The target's binding surface is centred on an exposed tryptophan at the start of a helix, flanked by a histidine loop, a glycine-isoleucine loop and an acidic helix. It belongs to a thiol-disulfide isomerase or thioredoxin from Chitinophaga arvensicola, a family that uses a pair of cysteines to exchange disulfide bonds. The sequence may be one domain of the full protein.

Target: MTYLNQQLYKSMSNALPDKTHLFNNMADTTSDILQVLGAKYKGNVVYVDYWAPWCVPCMQEMRQSALLKNNFNNKPVIFLYLAIHCDQDSWEKTIKREQIKGEHYLVSDKEFDLLNKRINIIGIPRYMLIDKSGTITQTNAPRPSDLENISTAISQLLNQ

The binder is an 88-residue minibinder: two strands followed by helices.

Starting binder: GRKPLFIFKFKETVFMFPIDENESVEELIEKAREIYERLKEEGAYEEILEAFEEFLEEVENKGYDNDELYEAVEELFTELEEIKRRNQ

On the target, Trp54, Cys55 and Pro57 form the central patch. His85 lies to one side, Asp109 and Asp113 supply negative charge, and Asn120 to Ile124 form a mostly greasy loop. The binder's first strand sets Leu5 and Ile7 on Trp54, and its second sets Val14 and Met16 there. Val14 and Met16 also pair through their backbones with the target's Ile124 and Ile122. Binder Arg2 and Lys3 form salt bridges with Asp109 and Asp113, while Glu34 and Ile35, on the first helix, meet Ile122.

Nothing here is measured at the bench: the structures are computed, and each effect is called from a structure prediction model's scoring of the interface. Each variant is compared with the template, the best design so far.

## Variant 1: E12Y, T13M, I35F

This variant changes the loop between the strands (E12Y), the second strand (T13M) and the first helix (I35F). It underperforms the template in silico, so the template stays. Glu12 only grazes the target around Pro57 and Arg143, and Tyr12 does little more. Met13 keeps Thr13's packing on Gly123. Phe35, however, merely brushes Ile122, where Ile35 packs firmly. The bulkier ring may fit this spot less well, though the three replacements cannot be separated.

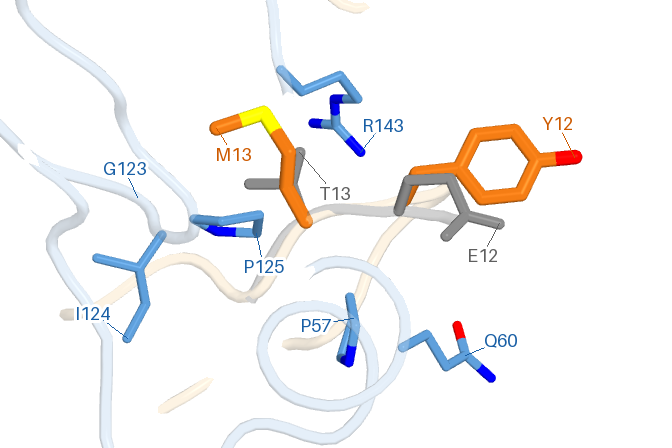
E12Y and T13M near the target's Pro57, Gly123 and Arg143, with the old side chains in gray, the new ones in orange and the target in blue. Each close-up shows one of several predicted models, with close polar atoms joined by dashes; the text follows the consensus of the predictions, so the two can differ.

## Variant 2: L5W, E12W

Two tryptophans enter, one on the first strand and one in the loop between the strands. The pair ranks lower than the template, which is kept. Leu5 packs on both Trp54 and His85; Trp5 holds His85 and reaches Phe112 but gives up Trp54. Trp12 still makes only glancing contacts, and the salt bridge from binder Lys3 to Asp113 disappears. A plausible reading is that the larger side chain at position 5 costs cover over Trp54.

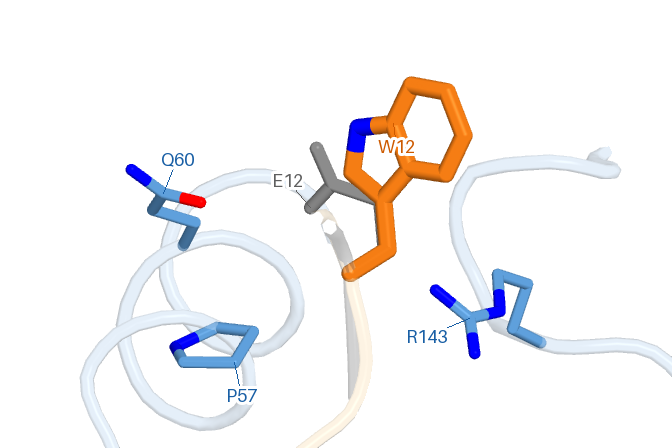
E12W beside the target's Pro57, Gln60 and Arg143.

## Variant 3: R2W, E34Y

Here R2W alters the loop leading into the first strand and E34Y the first helix. The calculation places the variant about level with the template, and the replacements are not carried forward. Trp2 has no steady contact, so Arg2's packing on His85 and its salt bridge with Asp109 are lost. Tyr34 keeps the hydrogen bond to Asn120 and packs on both Asn120 and Ile122. The gain on the helix may offset the loss at position 2.

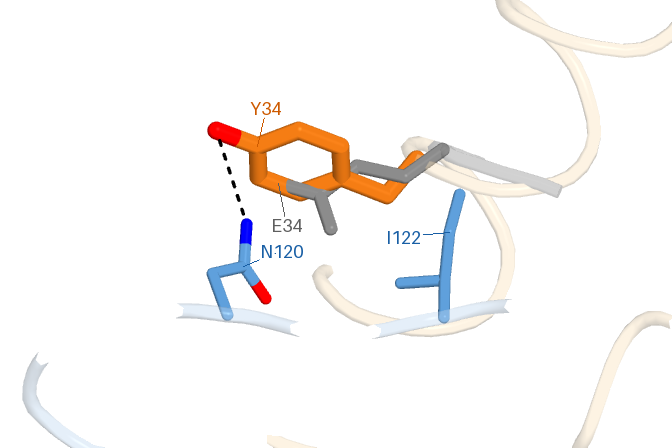
E34Y facing the target's Asn120 and Ile122.

## Variant 4: T13V, E34I

T13V swaps a small polar residue on the second strand for a greasy one, and E34I does the same for an acid on the helix. Predicted affinity is essentially unchanged, and the template stands. Val13 packs on Gly123 just as Thr13 does. Ile34 retains contact with Ile122 but loses Glu34's hydrogen bond to Asn120, while binder Phe15 now packs on Ile122. That extra greasy contact may make up for the missing hydrogen bond.

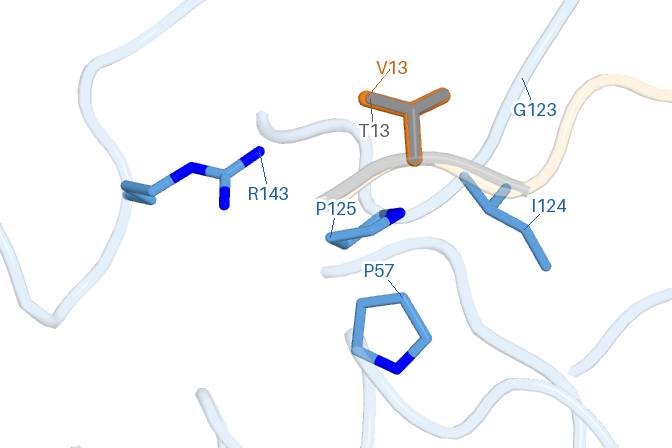
T13V near the target's Gly123, Ile124 and Arg143.

## Variant 5: K3R, I7K

Both replacements lie on the first strand: K3R exchanges one positive residue for another, and I7K puts a charged chain where a greasy one was. The variant is predicted to bind more tightly and becomes the new template. Lys7 still packs on Trp54, as Ile7 does; lysine's long carbon chain can plausibly lie against an aromatic ring. Arg3 loses Lys3's salt bridge with Asp113, while binder Phe15 gains packing on Ile122. The contacts do not settle which replacement helps.

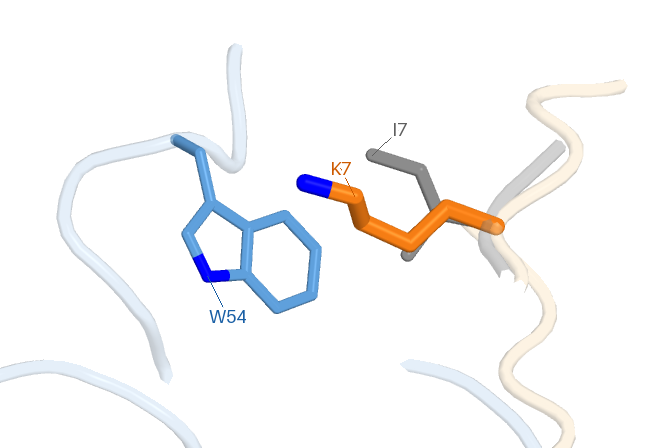
I7K against the target's Trp54.

## Variant 6: L5K, K7L, F15D

L5K and K7L exchange the residue types at two first-strand positions, and F15D puts an acid on the second strand. The calculation strongly disfavors the combination, and the template is retained. In the template, Leu5 covers Trp54 and His85, Lys7 lies on Trp54, and Phe15 packs on Ile122. The model settles on no reliable placement for the variant, so its new contacts cannot be read. Charge replacing greasy side chains at positions 5 and 15 is a likely contributor.

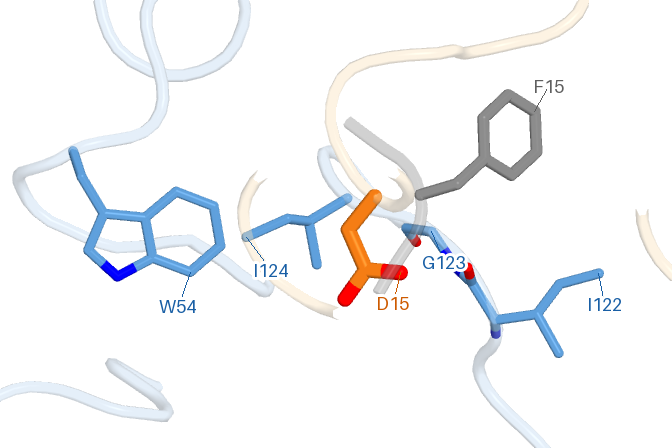
F15D with the target's Trp54, Ile122, Gly123 and Ile124.

## Variant 7: T13S, P18Q

Both replacements are on the second strand, T13S trimming a side chain and P18Q exchanging proline for a polar residue. The variant ranks about equal to the template, which does not change. Ser13 loses the packing on Gly123 and only skims Pro57, Ile124, Pro125 and Arg143. Gln18 touches His85 as faintly as Pro18 does. Binder Glu12 gains a salt bridge with Arg143 but comes near Glu61, and Phe15 and Glu34 both lose Ile122. The new charge pair may balance some of these losses.

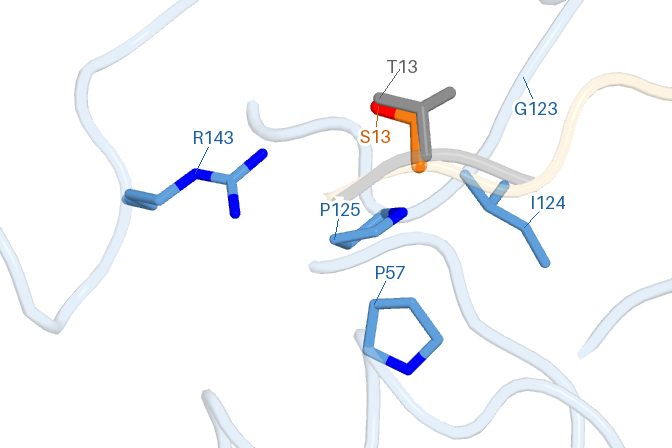
T13S near the target's Pro57, Gly123 and Arg143.

## Variant 8: F15Y, M16E

Neighbouring residues on the second strand change: F15Y adds a hydroxyl group, and M16E trades a greasy chain for an acid. The variant is expected to reduce affinity and is set aside. Tyr15 still packs on Ile122. Met16 spans Trp54, Ile84, His85, Gly123 and Ile124; Glu16 packs only on Trp54, though it gains a hydrogen bond to His85 and keeps the backbone pairing with Ile122. Binder Arg3 also gains a salt bridge with Asp109. A charged side chain probably suits this mostly greasy pocket poorly.

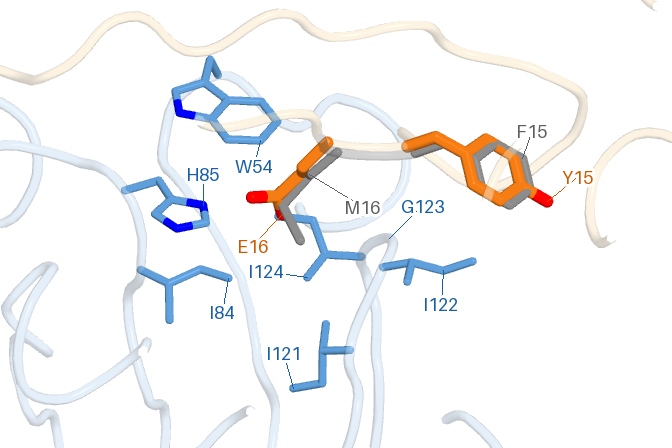
M16E and F15Y among the target's Trp54, His85, Ile122 and Ile124.

## Variant 9: L5K, F15I, I35V

L5K charges the first strand, while F15I and I35V reduce greasy side chains on the second strand and first helix. Predicted binding is much weaker, so the template remains. Lys5 has no steady contact, abandoning Trp54 and His85. Ile15 barely reaches Ile122 and Gly123, whereas Val35 still packs on Ile122. New contacts from binder Gly1, Arg2 and Arg3 do not rescue the ranking. The loss of greasy cover at position 5 is a reasonable suspect, though not an isolated one.

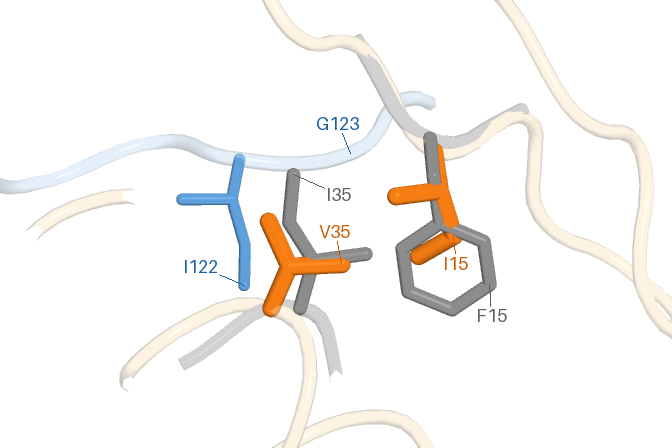
F15I and I35V near the target's Ile122 and Gly123.

## Variant 10: T13M, M16I, I35N

T13M and M16I alter greasy contacts on the second strand, and I35N places a polar residue on the helix. The variant is disfavored by the calculation, and the template holds. Met13 packs on Gly123 as before, and Asn35 still meets Ile122. Ile16 keeps Trp54 and the backbone pairing with Ile122, and packs on Ile122 too, but gives up Ile84, His85, Gly123 and Ile124. Isoleucine's shorter reach may explain that narrower footprint.

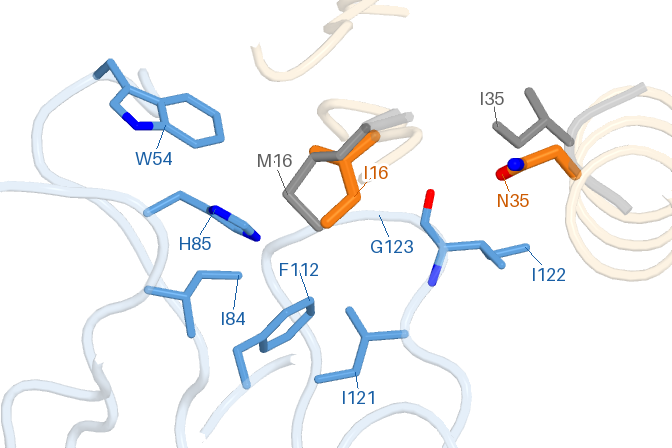
M16I and I35N with the target's Trp54, Ile84, His85 and Ile122.

## Variant 11: K7P, V14M, I35V

K7P puts a proline in the first strand, V14M lengthens a side chain in the second, and I35V shortens one on the helix. The variant falls far below the template in silico and is dropped. Yet Pro7 still packs on Trp54, and Met14 holds Trp54 and Pro57, adds Cys55 and keeps the backbone pairing with Ile124. Only Val35 weakens, to a light touch on Ile122. These contacts do not explain so large a drop; proline's tendency to disturb strands is one possibility.

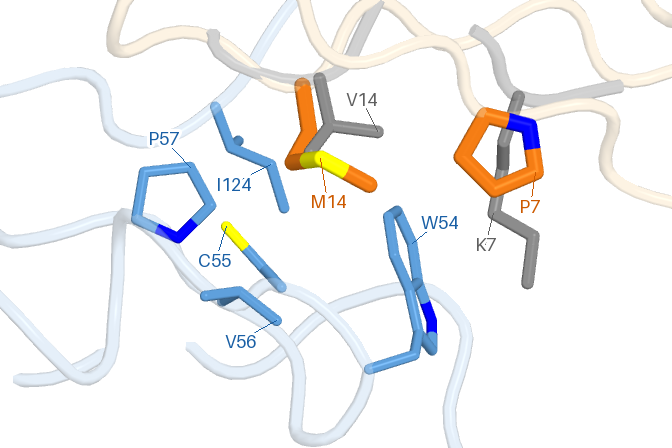
V14M and K7P near the target's Trp54, Cys55 and Pro57.

## Variant 12: L5Q, V14A

L5Q makes a first-strand position polar, and V14A cuts a second-strand side chain to a stub. The variant ranks far lower, leaving the template in place. Gln5 keeps His85 but loses Trp54. Ala14 retains the backbone pairing with Ile124 but drops Val14's packing on Trp54 and Pro57. Binder Phe15 and Glu34 also let go of Ile122. Less greasy cover over Trp54 is the likely common thread.

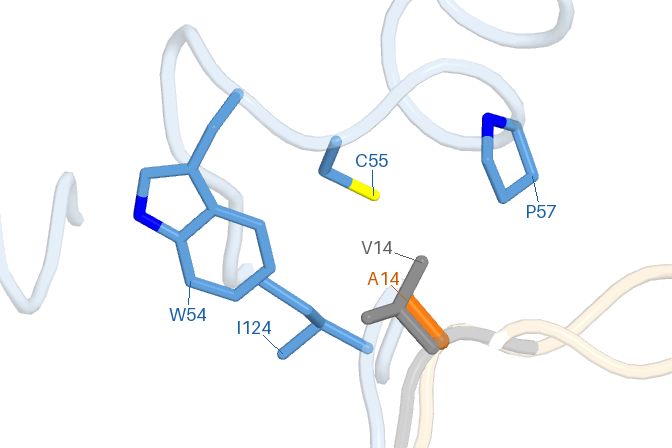
V14A with the target's Trp54, Pro57 and Ile124.

## Variant 13: R2Q, M16Q, D20E

R2Q removes a positive charge before the first strand, M16Q makes the second strand more polar, and D20E lengthens an acid at that strand's end. The calculation disfavors the variant heavily, and the template stays. Gln2 loses Arg2's salt bridges with Asp109 and Asp113. Gln16 gains a hydrogen bond to His85 and packs on Ile122, but surrenders Met16's wide greasy contacts. Glu20 still sits near like-charged Asp113. Lost charge pairing and lost greasy contact both fit the result.

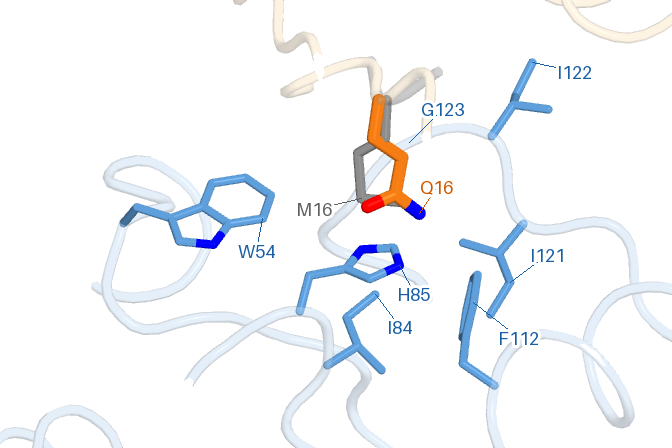
M16Q among the target's Trp54, Ile84, His85 and Ile122.

## Variant 14: E12D, E27Y

E12D shortens an acid in the loop between the strands, and E27Y puts an aromatic residue on the first helix. The variant outperforms its predecessor in silico and becomes the template. Glu12's scattered light touches give way to a hydrogen bond from Asp12's backbone to Arg143. Tyr27 lightly touches Lys117, where Glu27 has no steady contact. Binder Lys31 gains a hydrogen bond to Asn120, though Glu34 loses its packing on Ile122. The added polar contacts may help, but the two replacements are not tested apart.

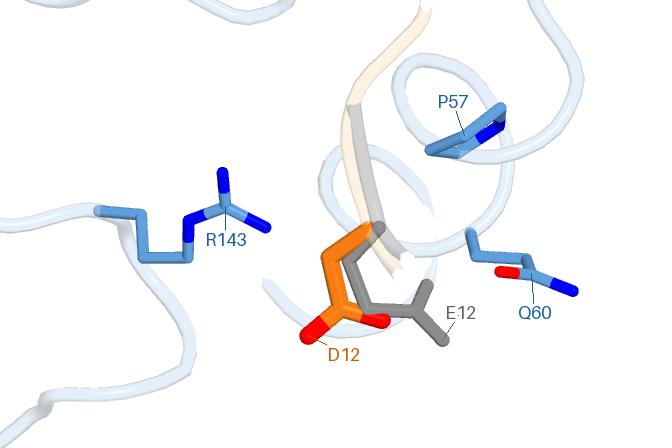
E12D near the target's Pro57, Gln60 and Arg143.

## Variant 15: P4K, K9Q, K31M

P4K and K9Q alter the first strand, and K31M makes a helix position greasy. The variant is expected to enhance affinity, and its replacements are carried forward. Lys4, like Pro4, has no steady contact, and Gln9 packs on Pro57 as Lys9 does. Met31 trades a hydrogen bond to Asn120 for a light touch on Ile122. Meanwhile binder Arg3 packs on Asp109 and forms salt bridges with Asp109 and Asp113. That charge pairing may contribute, but no single replacement can be credited.

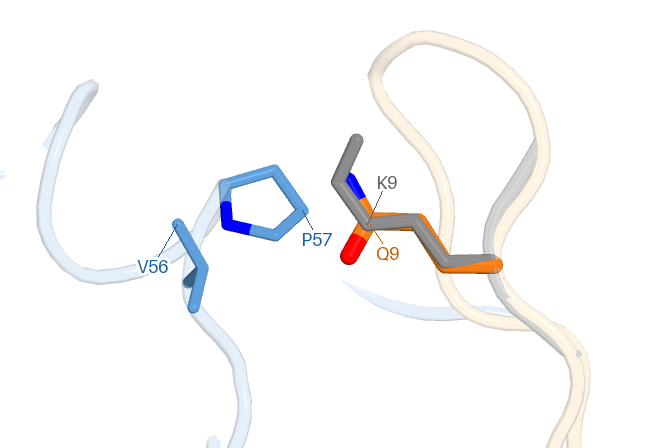
K9Q against the target's Val56 and Pro57.

## What this target wants from a binder

The best design overall is the one from variant 15, which ranks far above the starting binder in the calculation.

Final binder: GRRKLFKFQFKDTVFMFPIDENESVEYLIEMAREIYERLKEEGAYEEILEAFEEFLEEVENKGYDNDELYEAVEELFTELEEIKRRNQ

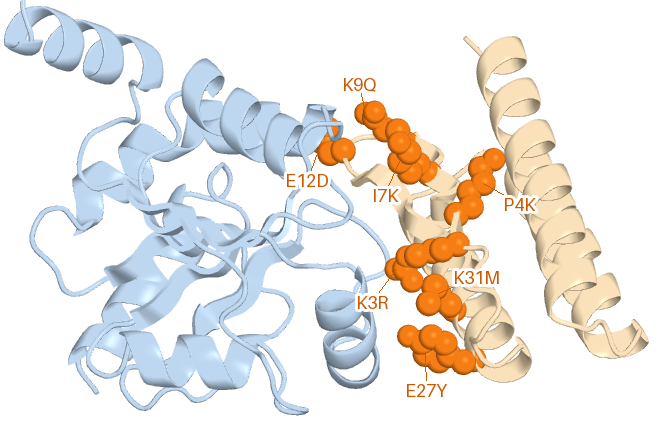
The whole final complex, with the target in pale blue, the binder in pale orange and the side chains that differ from the start as orange spheres.

The predictions favor greasy cover over Trp54. Leucine at position 5 and methionine at 16 do this while also reaching His85, and valine at 14 adds Pro57. Every variant that replaces one of them ranks lower, though always alongside other replacements. Polar or charged substitutes there are best avoided, and extra bulk is no safe improvement. Lysine suits position 7, where its chain lies on Trp54; the variants with leucine or proline there fare much worse, again in company.

Near Asp109 and Asp113, positive charge makes sense. In the final model Arg3 pairs with both, while Asp20 remains an awkward like-charged neighbour of Asp113. On the helix, Ile35 and Glu34 meet Ile122, and Glu34 also hydrogen-bonds to Asn120. Position 34 seems to tolerate tyrosine or isoleucine, whereas changes at 35 appear only in lower-ranking variants. Position 13 looks forgiving of valine and serine. Tyr27 packs on Lys117 in the final model, making an aromatic residue there worth keeping. These are predicted preferences, and whether any of the designs binds is unknown.